# Designing a minibinder against a transglutaminase

The target is a transglutaminase from the Rhizobium/Agrobacterium group.

Target sequence: MQRIQESGFALAPYAFAKFCRSNQEQCADTGGDGIVELTDDRKAQLLSVNSGINRTVRPVNDADGSDEWSIDVASGDCEDYALTKRKHLISLGWPSGSLRMAVARTRSGEGHAVLVAKTSAGDLVLDNRFSEIKPWKKTDLTWIMMQSQNSPRIWVKIGPSDDRPTFVANQW

Starting binder: NLTPREARNERIMRFMREDVDQAIRDFVRENAGDSSDRFRARYQEFIEIYEDLLALLRRALNQ

The two are predicted to dock like this:
Amino acid sequence: MQRIQESGFALAPYAFAKFCRSNQEQCADTGGDGIVELTDDRKAQLLSVNSGINRTVRPVNDADGSDEWSIDVASGDCEDYALTKRKHLISLGWPSGSLRMAVARTRSGEGHAVLVAKTSAGDLVLDNRFSEIKPWKKTDLTWIMMQSQNSPRIWVKIGPSDDRPTFVANQW
Amino acid sequence: NLTPREARNERIMRFMREDVDQAIRDFVRENAGDSSDRFRARYQEFIEIYEDLLALLRRALNQ
């Protein structure tokens, strides 16, 4: 209940896999535990990074193709926030396996990306829409998939287990 | 010939290959009628990325 239920393997989103080709260090396994003890210092790091990145990162919305499809722009914004938060927390000593990029749908059905921090107090969600860090169960998200513990480039499905891998297109 | 673990790993890789093949078909269908060099380059990159992911997964399963 404190943790998001993982099931079989999933294909990483295409845009994430492409990001990794140009940003190999951001997709490297740092080793270490996949769950971090949530000390006061670690909690302060989560709060500072979430609010700081939410406040200072601006949407970069210059599609030279000038196609007005807001879904592509909005997805890029939320992905950029989550990736930036992950980078900062890794630099503060969080193991890569404790910081999972995740893809979900909002209540309106739009695709959304967040960062999940796996801690001794449960799975906590850093979402660019909110300054509050919520336990995963208190979000309004319909979860789809997230990075695996042991390899940042491999993803897993979220939800009840079955034998079949699930593919989610990069169009949320 | 295969141990139970090896047989399970091959089944996982087969399912994953099927998902990759479907993703490739969807990519081609969504770009039907585009024969530009830009499409060809994107197709090559799409294939390379997913083949790398399959290789990574096989290594992880064999660990």

Every structure and outcome here is a computed prediction rather than a laboratory measurement.

## Along the binder's second helix

Problem: Relative to the starting binder, our first working design, would L to F at position 57 be expected to raise or lower binding?

Solution: Lower it, most likely, and by a lot. Binder L57 rests against target F9, whereas the variant cannot be placed on the target with confidence. Both side chains are hydrophobic, so the trouble may be the ring's size and rigidity. L57 stays.

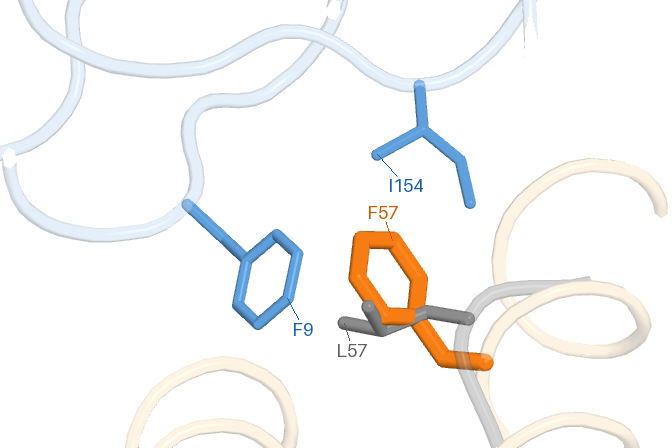
L to F at position 57 near target F9 and I154, with the old side chain gray, the new one orange and target residues blue. Dashes in these pictures mark polar contacts in a single prediction; the text goes by what most predictions agree on, which may be fewer bonds.

Problem: Should we expect E to R at position 48 to leave binding intact, or change it?

Solution: Change it, much for the worse, the prediction says. Binder E48 forms a salt bridge with target R21, and the variant has no reliable bound position. Reversing the charge probably turns attraction into repulsion, and we keep E48.

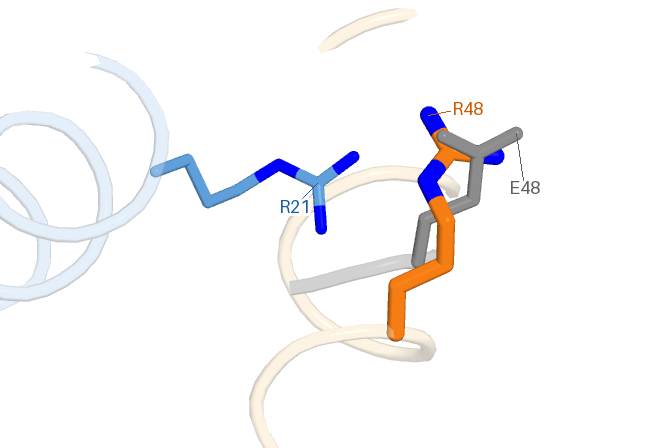
E to R at position 48, beside target R21.

Problem: Does L to P at position 61 leave binding intact?

Solution: No, it severely impairs predicted binding. Binder L61 touches target F9 from the end of the second helix, and with proline no convincing complex emerges. Proline lacks the backbone hydrogen used in helical hydrogen bonds, so it may distort this turn as well as remove leucine's contact. L61 remains.

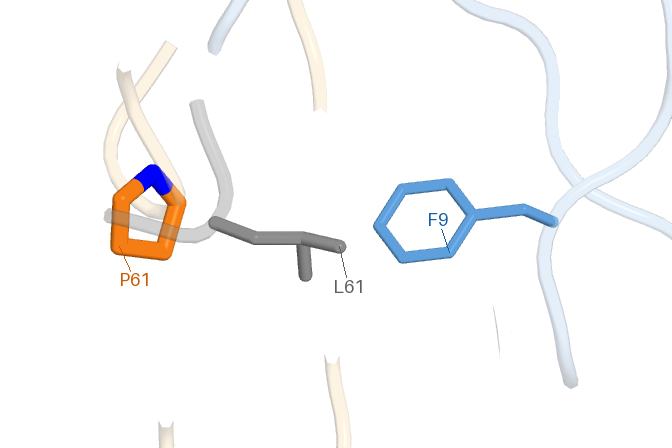
L to P at position 61 near target F9, with the designs superimposed.

Problem: Should the variant with F to K at position 46 bind worse than the working design?

Solution: No, it is predicted to bind better. Lysine lies against target Y14, as phenylalanine does. Farther along, binder L57 gains a contact with target L11, and binder A60 with target I154. Lysine may suit this spot because its carbon chain can cover a ring while its charged tip stays in water. K46 joins the working design.

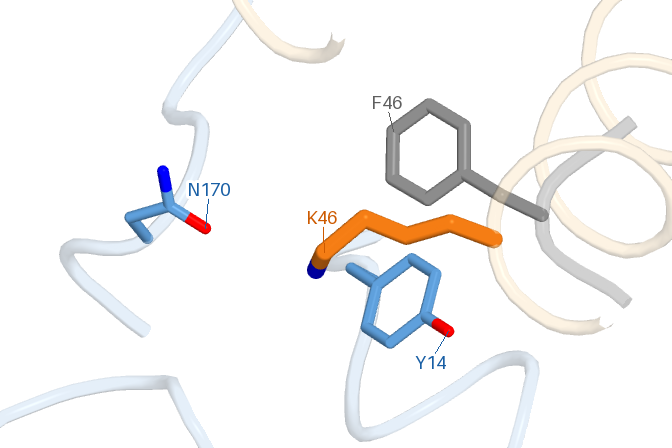
F to K at position 46, with target Y14 and N170.

Problem: Does L to V at position 56 give better affinity than the working design has?

Solution: No, far poorer predicted affinity. Binder L56 leans on target R153, while valine meets target I154 instead and the binder sits differently. Shorter and less comfortable in a helix, valine may be unable to support the original arrangement. We keep L56.

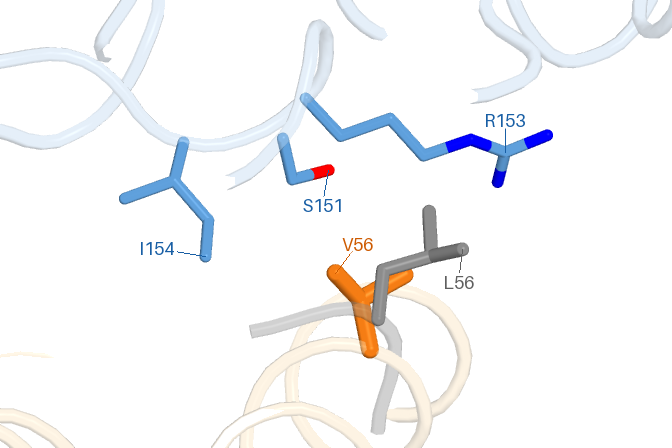
L to V at position 56 near target S151, R153 and I154, with the designs superimposed.

## Facing target F167, F9 and P165

Problem: Would M to A at position 16, together with D to W at position 19, be expected to raise or lower binding?

Solution: Raise it, most likely. On the binder's first helix, M16 touches target L11, P165 and F167, while alanine reaches only F167. Position 19 expands from target F167 alone to L11, F167 and V168. Shrinking one side chain while enlarging its neighbor may fit these hydrophobic loop residues better, though this variant cannot apportion the credit. Both mutations carry forward.

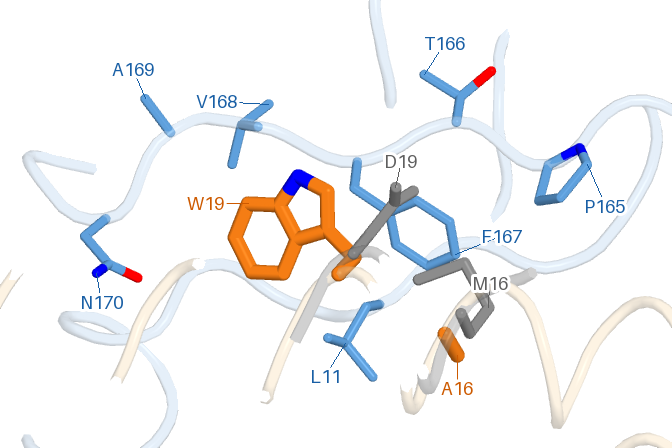
M to A at position 16 and D to W at position 19, with target residues including L11, P165, F167 and V168.

Problem: Should we expect A to I at position 60 to preserve binding, or change it?

Solution: Expect a change for the worse. Either residue touches target F9 and I154. Elsewhere, binder L56 gains target I154, but binder L53 loses target L11 and A12. The added bulk may lever the second helix away from that loop. A60 stays.

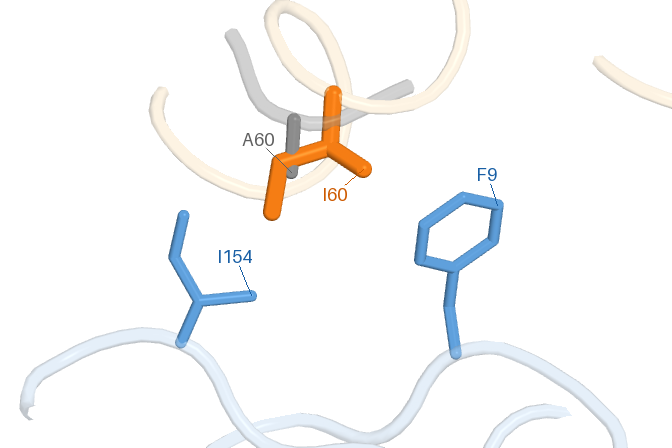
A to I at position 60, beside target F9 and I154.

Problem: Does binding stay intact with F to P at position 15?

Solution: Yes, predicted binding is essentially untouched. Both residues contact target P165, suggesting that the aromatic ring is dispensable. The contacts don't explain why the first helix tolerates proline. With no gain on offer, the working design keeps F15.

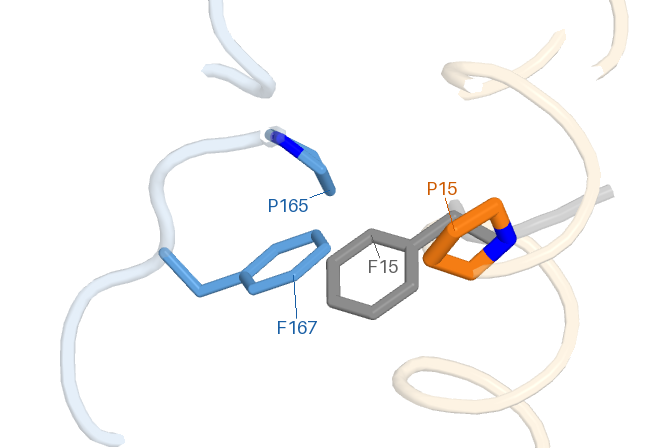
F to P at position 15, with target P165 and F167.

## The target helix around Y14 and K18

Problem: Should a variant with E to D at position 45 and L to M at position 53 bind worse than the working design?

Solution: Yes, it is predicted to bind worse. Binder E45 lies along target K18 and forms a salt bridge with it, while aspartate holds no lasting contact. Position 53 keeps target L11 and A17 but trades A12 for Y14, and binder I49 gains target A17. Aspartate may have the charge without the reach, although methionine could also contribute. Neither is kept.

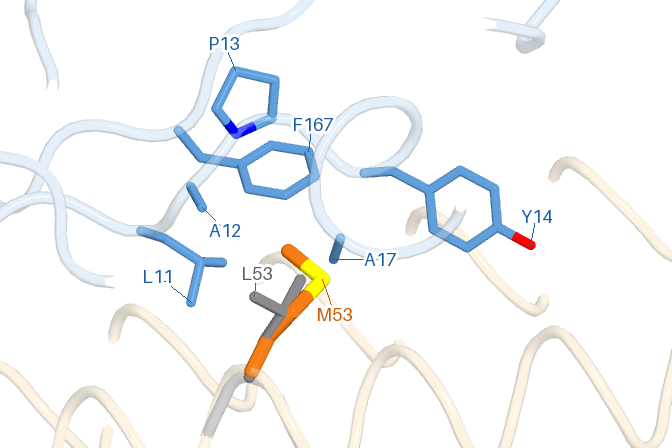
L to M at position 53, with target residues including L11, A12, Y14 and A17.

Problem: Does E to F at position 45, paired with I to S at position 49, give better affinity?

Solution: No, the computed affinity is much poorer. In the working design, binder E45 pairs with target K18, and binder I49 nestles among target Y14, K18 and R21. The variant finds no dependable placement. Losing a charge pair and a hydrophobic side chain together is a plausible cause, and both mutations are dropped.

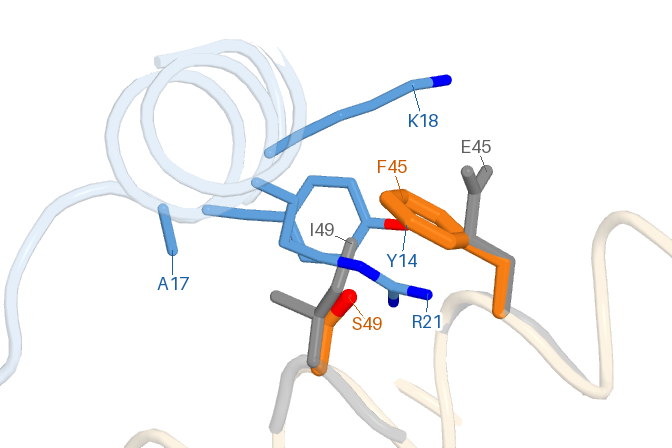
E to F at position 45 and I to S at position 49 near target Y14, A17, K18 and R21, with the designs superimposed.

Problem: Would Y to L at position 50, plus L to W at position 61, be expected to raise or lower binding?

Solution: Lower it sharply, most likely. Leucine keeps binder Y50's contact with target Y14 but cannot make its hydrogen bond to target N170. Position 61 still meets target F9. Binder D52 gains a salt bridge to target R153 and binder L57 reaches target A10, while binder E45 stops resting against target K18. The missing hydroxyl or the bulky tryptophan could be responsible. Neither mutation carries forward.

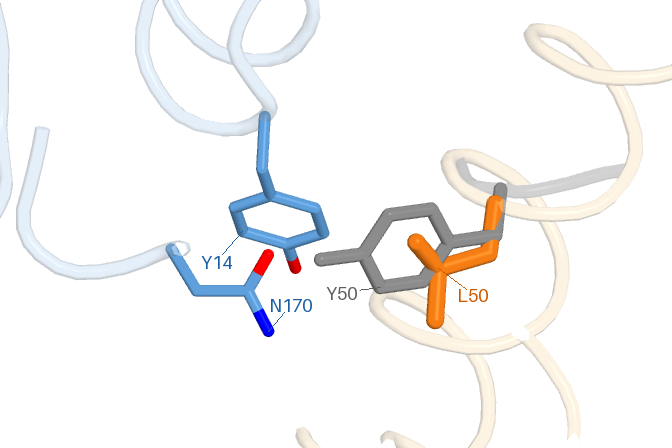
Y to L at position 50, with target Y14 and N170.

Problem: Should we expect K to V at position 46 and Y to I at position 50 to leave binding intact, or change it?

Solution: Change it, for the worse, in the prediction. Valine keeps the contact with target Y14 and adds W172, while isoleucine gives up target Y14 and the N170 hydrogen bond for W172. Binder I12 and L56 gain target F9 and I154 respectively, but binder E45 and L53 lose their packing against target K18 and L11. Losing tyrosine is again a suspect, though not an isolated one. K46 and Y50 stay.

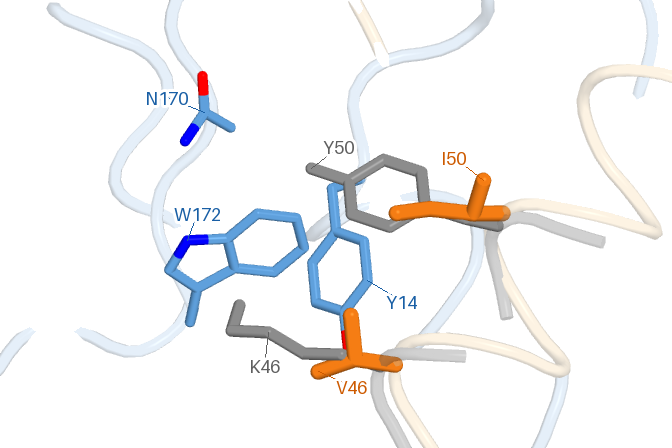
K to V at position 46 and Y to I at position 50, with target Y14, N170 and W172.

Problem: Does E to L at position 45, combined with A to V at position 60, leave binding intact?

Solution: No, modelled binding is badly impaired. The binder sits differently, and neither new residue keeps a steady hold on the target. Position 45 loses its salt bridge to target K18, and position 60 loses target F9 and I154. Disturbing two distant points on the second helix may be enough to unseat it. We keep neither mutation.

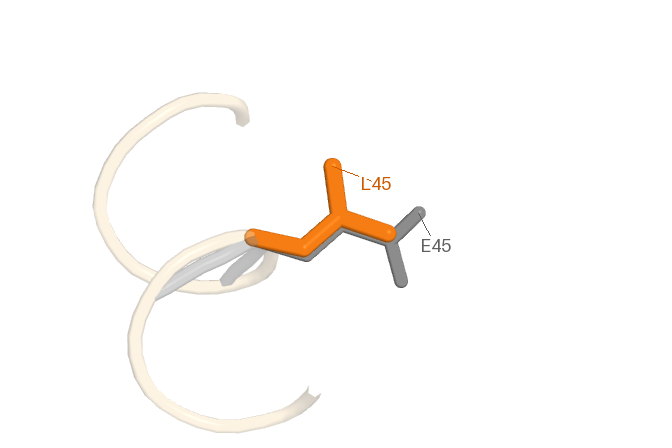
E to L at position 45, with the designs superimposed.

## The target loops around L11 and F167

Problem: Should the variant with L to N at position 53 bind worse than the working design?

Solution: No, it is expected to bind about the same. Binder L53 touches target L11, A12 and A17. Asparagine retains the L11 contact and hydrogen-bonds to the backbone of target A12, while binder I49 picks up target A17. These gains may offset the lost packing. L53 remains.

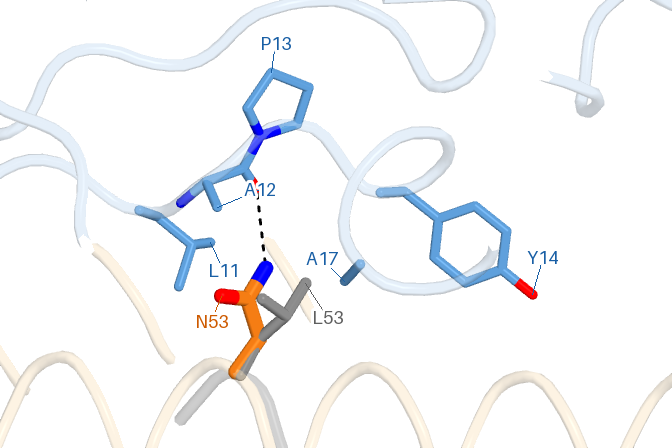
L to N at position 53, with target L11, A12, P13, Y14 and A17.

Problem: Does W to E at position 19 give the binder better affinity?

Solution: No, about equal predicted affinity. Binder W19 covers target L11, F167 and V168, whereas glutamate only grazes target R164. The contacts don't explain why this costs so little, and the result cautions against crediting tryptophan alone for the earlier paired gain. W19 stays.

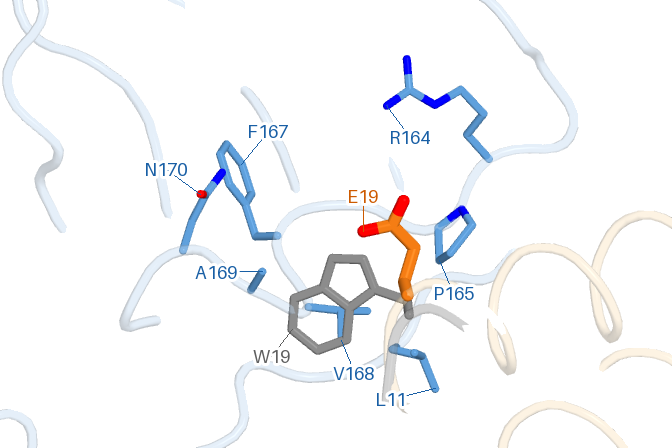
W to E at position 19, with target residues including L11, R164, F167 and V168.

Problem: Would F to V at position 15 be expected to raise or lower binding?

Solution: Neither; predicted binding is about unchanged. Valine preserves the contact with target P165 and adds F167. As with proline, a smaller nonpolar residue seems sufficient here. The working design retains F15.

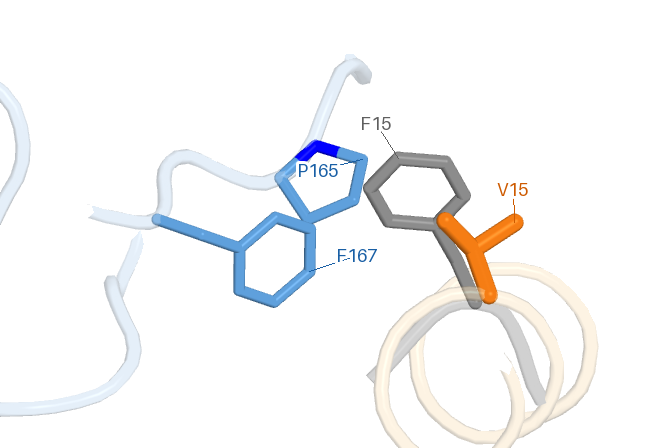
F to V at position 15, beside target P165 and F167.

## The second helix, from target R153 to K18 and F9

Problem: Should we expect L to E at position 56 to leave binding as it is, or change it?

Solution: Expect it to change for the worse. Glutamate lies against target R153, as leucine does, but no salt bridge appears despite the opposite charges. Leucine may be the better partner for arginine's carbon chain, since glutamate is costly to pull out of water. We keep L56.

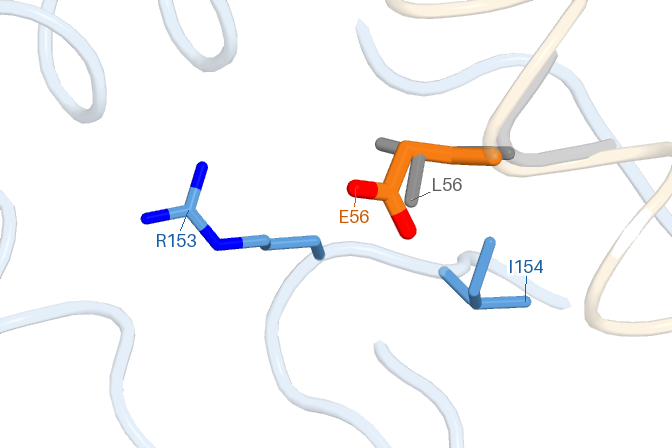
L to E at position 56, with target R153 and I154.

Problem: Does E to I at position 45, together with L to F at position 53, leave binding intact?

Solution: No, predicted binding falls steeply. Isoleucine cannot reproduce binder E45's salt bridge to target K18, and phenylalanine may crowd the space that binder L53 fills among target L11, A12 and A17. The variant yields no trustworthy complex, and either mutation could be the cause. Both are set aside.

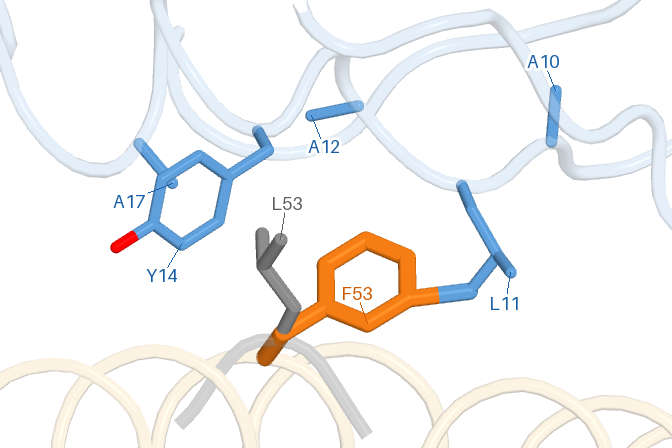
L to F at position 53, with target A10, L11, A12, Y14 and A17.

Problem: Should the variant with L to F at position 61 bind worse than the working design?

Solution: No, its predicted binding is about the same. Both side chains meet target F9. The end of the helix may have room for a ring that position 57 lacks. L61 stays.

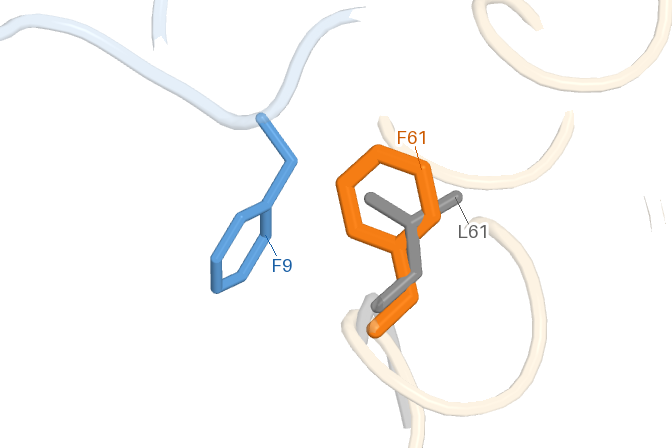
L to F at position 61, beside target F9.

## The whole interface

The best design overall carries M to A at position 16, D to W at position 19 and F to K at position 46. It is predicted to bind far better than the start, with a confidently modelled interface.

Final binder: NLTPREARNERIMRFAREWVDQAIRDFVRENAGDSSDRFRARYQEKIEIYEDLLALLRRALNQ

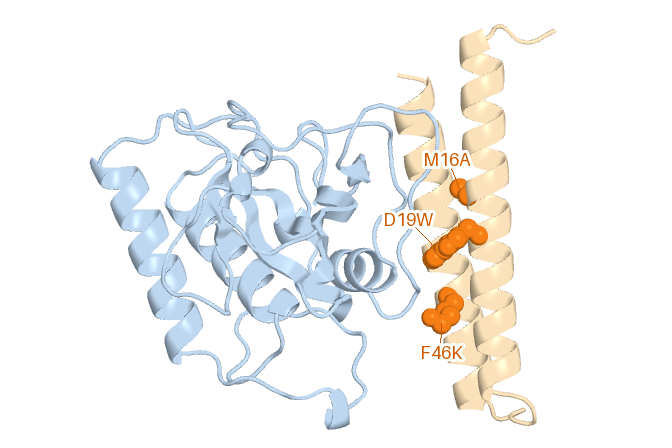
The final complex, with the target pale blue, the binder pale orange and side chains that differ from the start as orange spheres.

The predictions favor an interface carried mainly by the binder's second helix. They favor glutamates at 45 and 48 opposite target K18 and R21, with binder K46, I49 and Y50 around target Y14 and the binder's tyrosine hydrogen-bonded to target N170. The evidence for positions 45, 49 and 50 comes only from paired mutations. Farther along, they favor leucine at 56 against target R153, and leucine at 57, a small alanine at 60 and leucine or phenylalanine at 61 around target F9.

Other binder positions allow more freedom. Position 53 accepts leucine or asparagine, position 15 takes several nonpolar residues, and position 19 accepts tryptophan or glutamate alongside A16.

The changes to avoid, by these predictions, lie on the second helix: reversing the charge at 48, shortening or charging 56, adding bulk at 57 or 60, placing proline at 61 and, less certainly, giving up E45, I49 or Y50.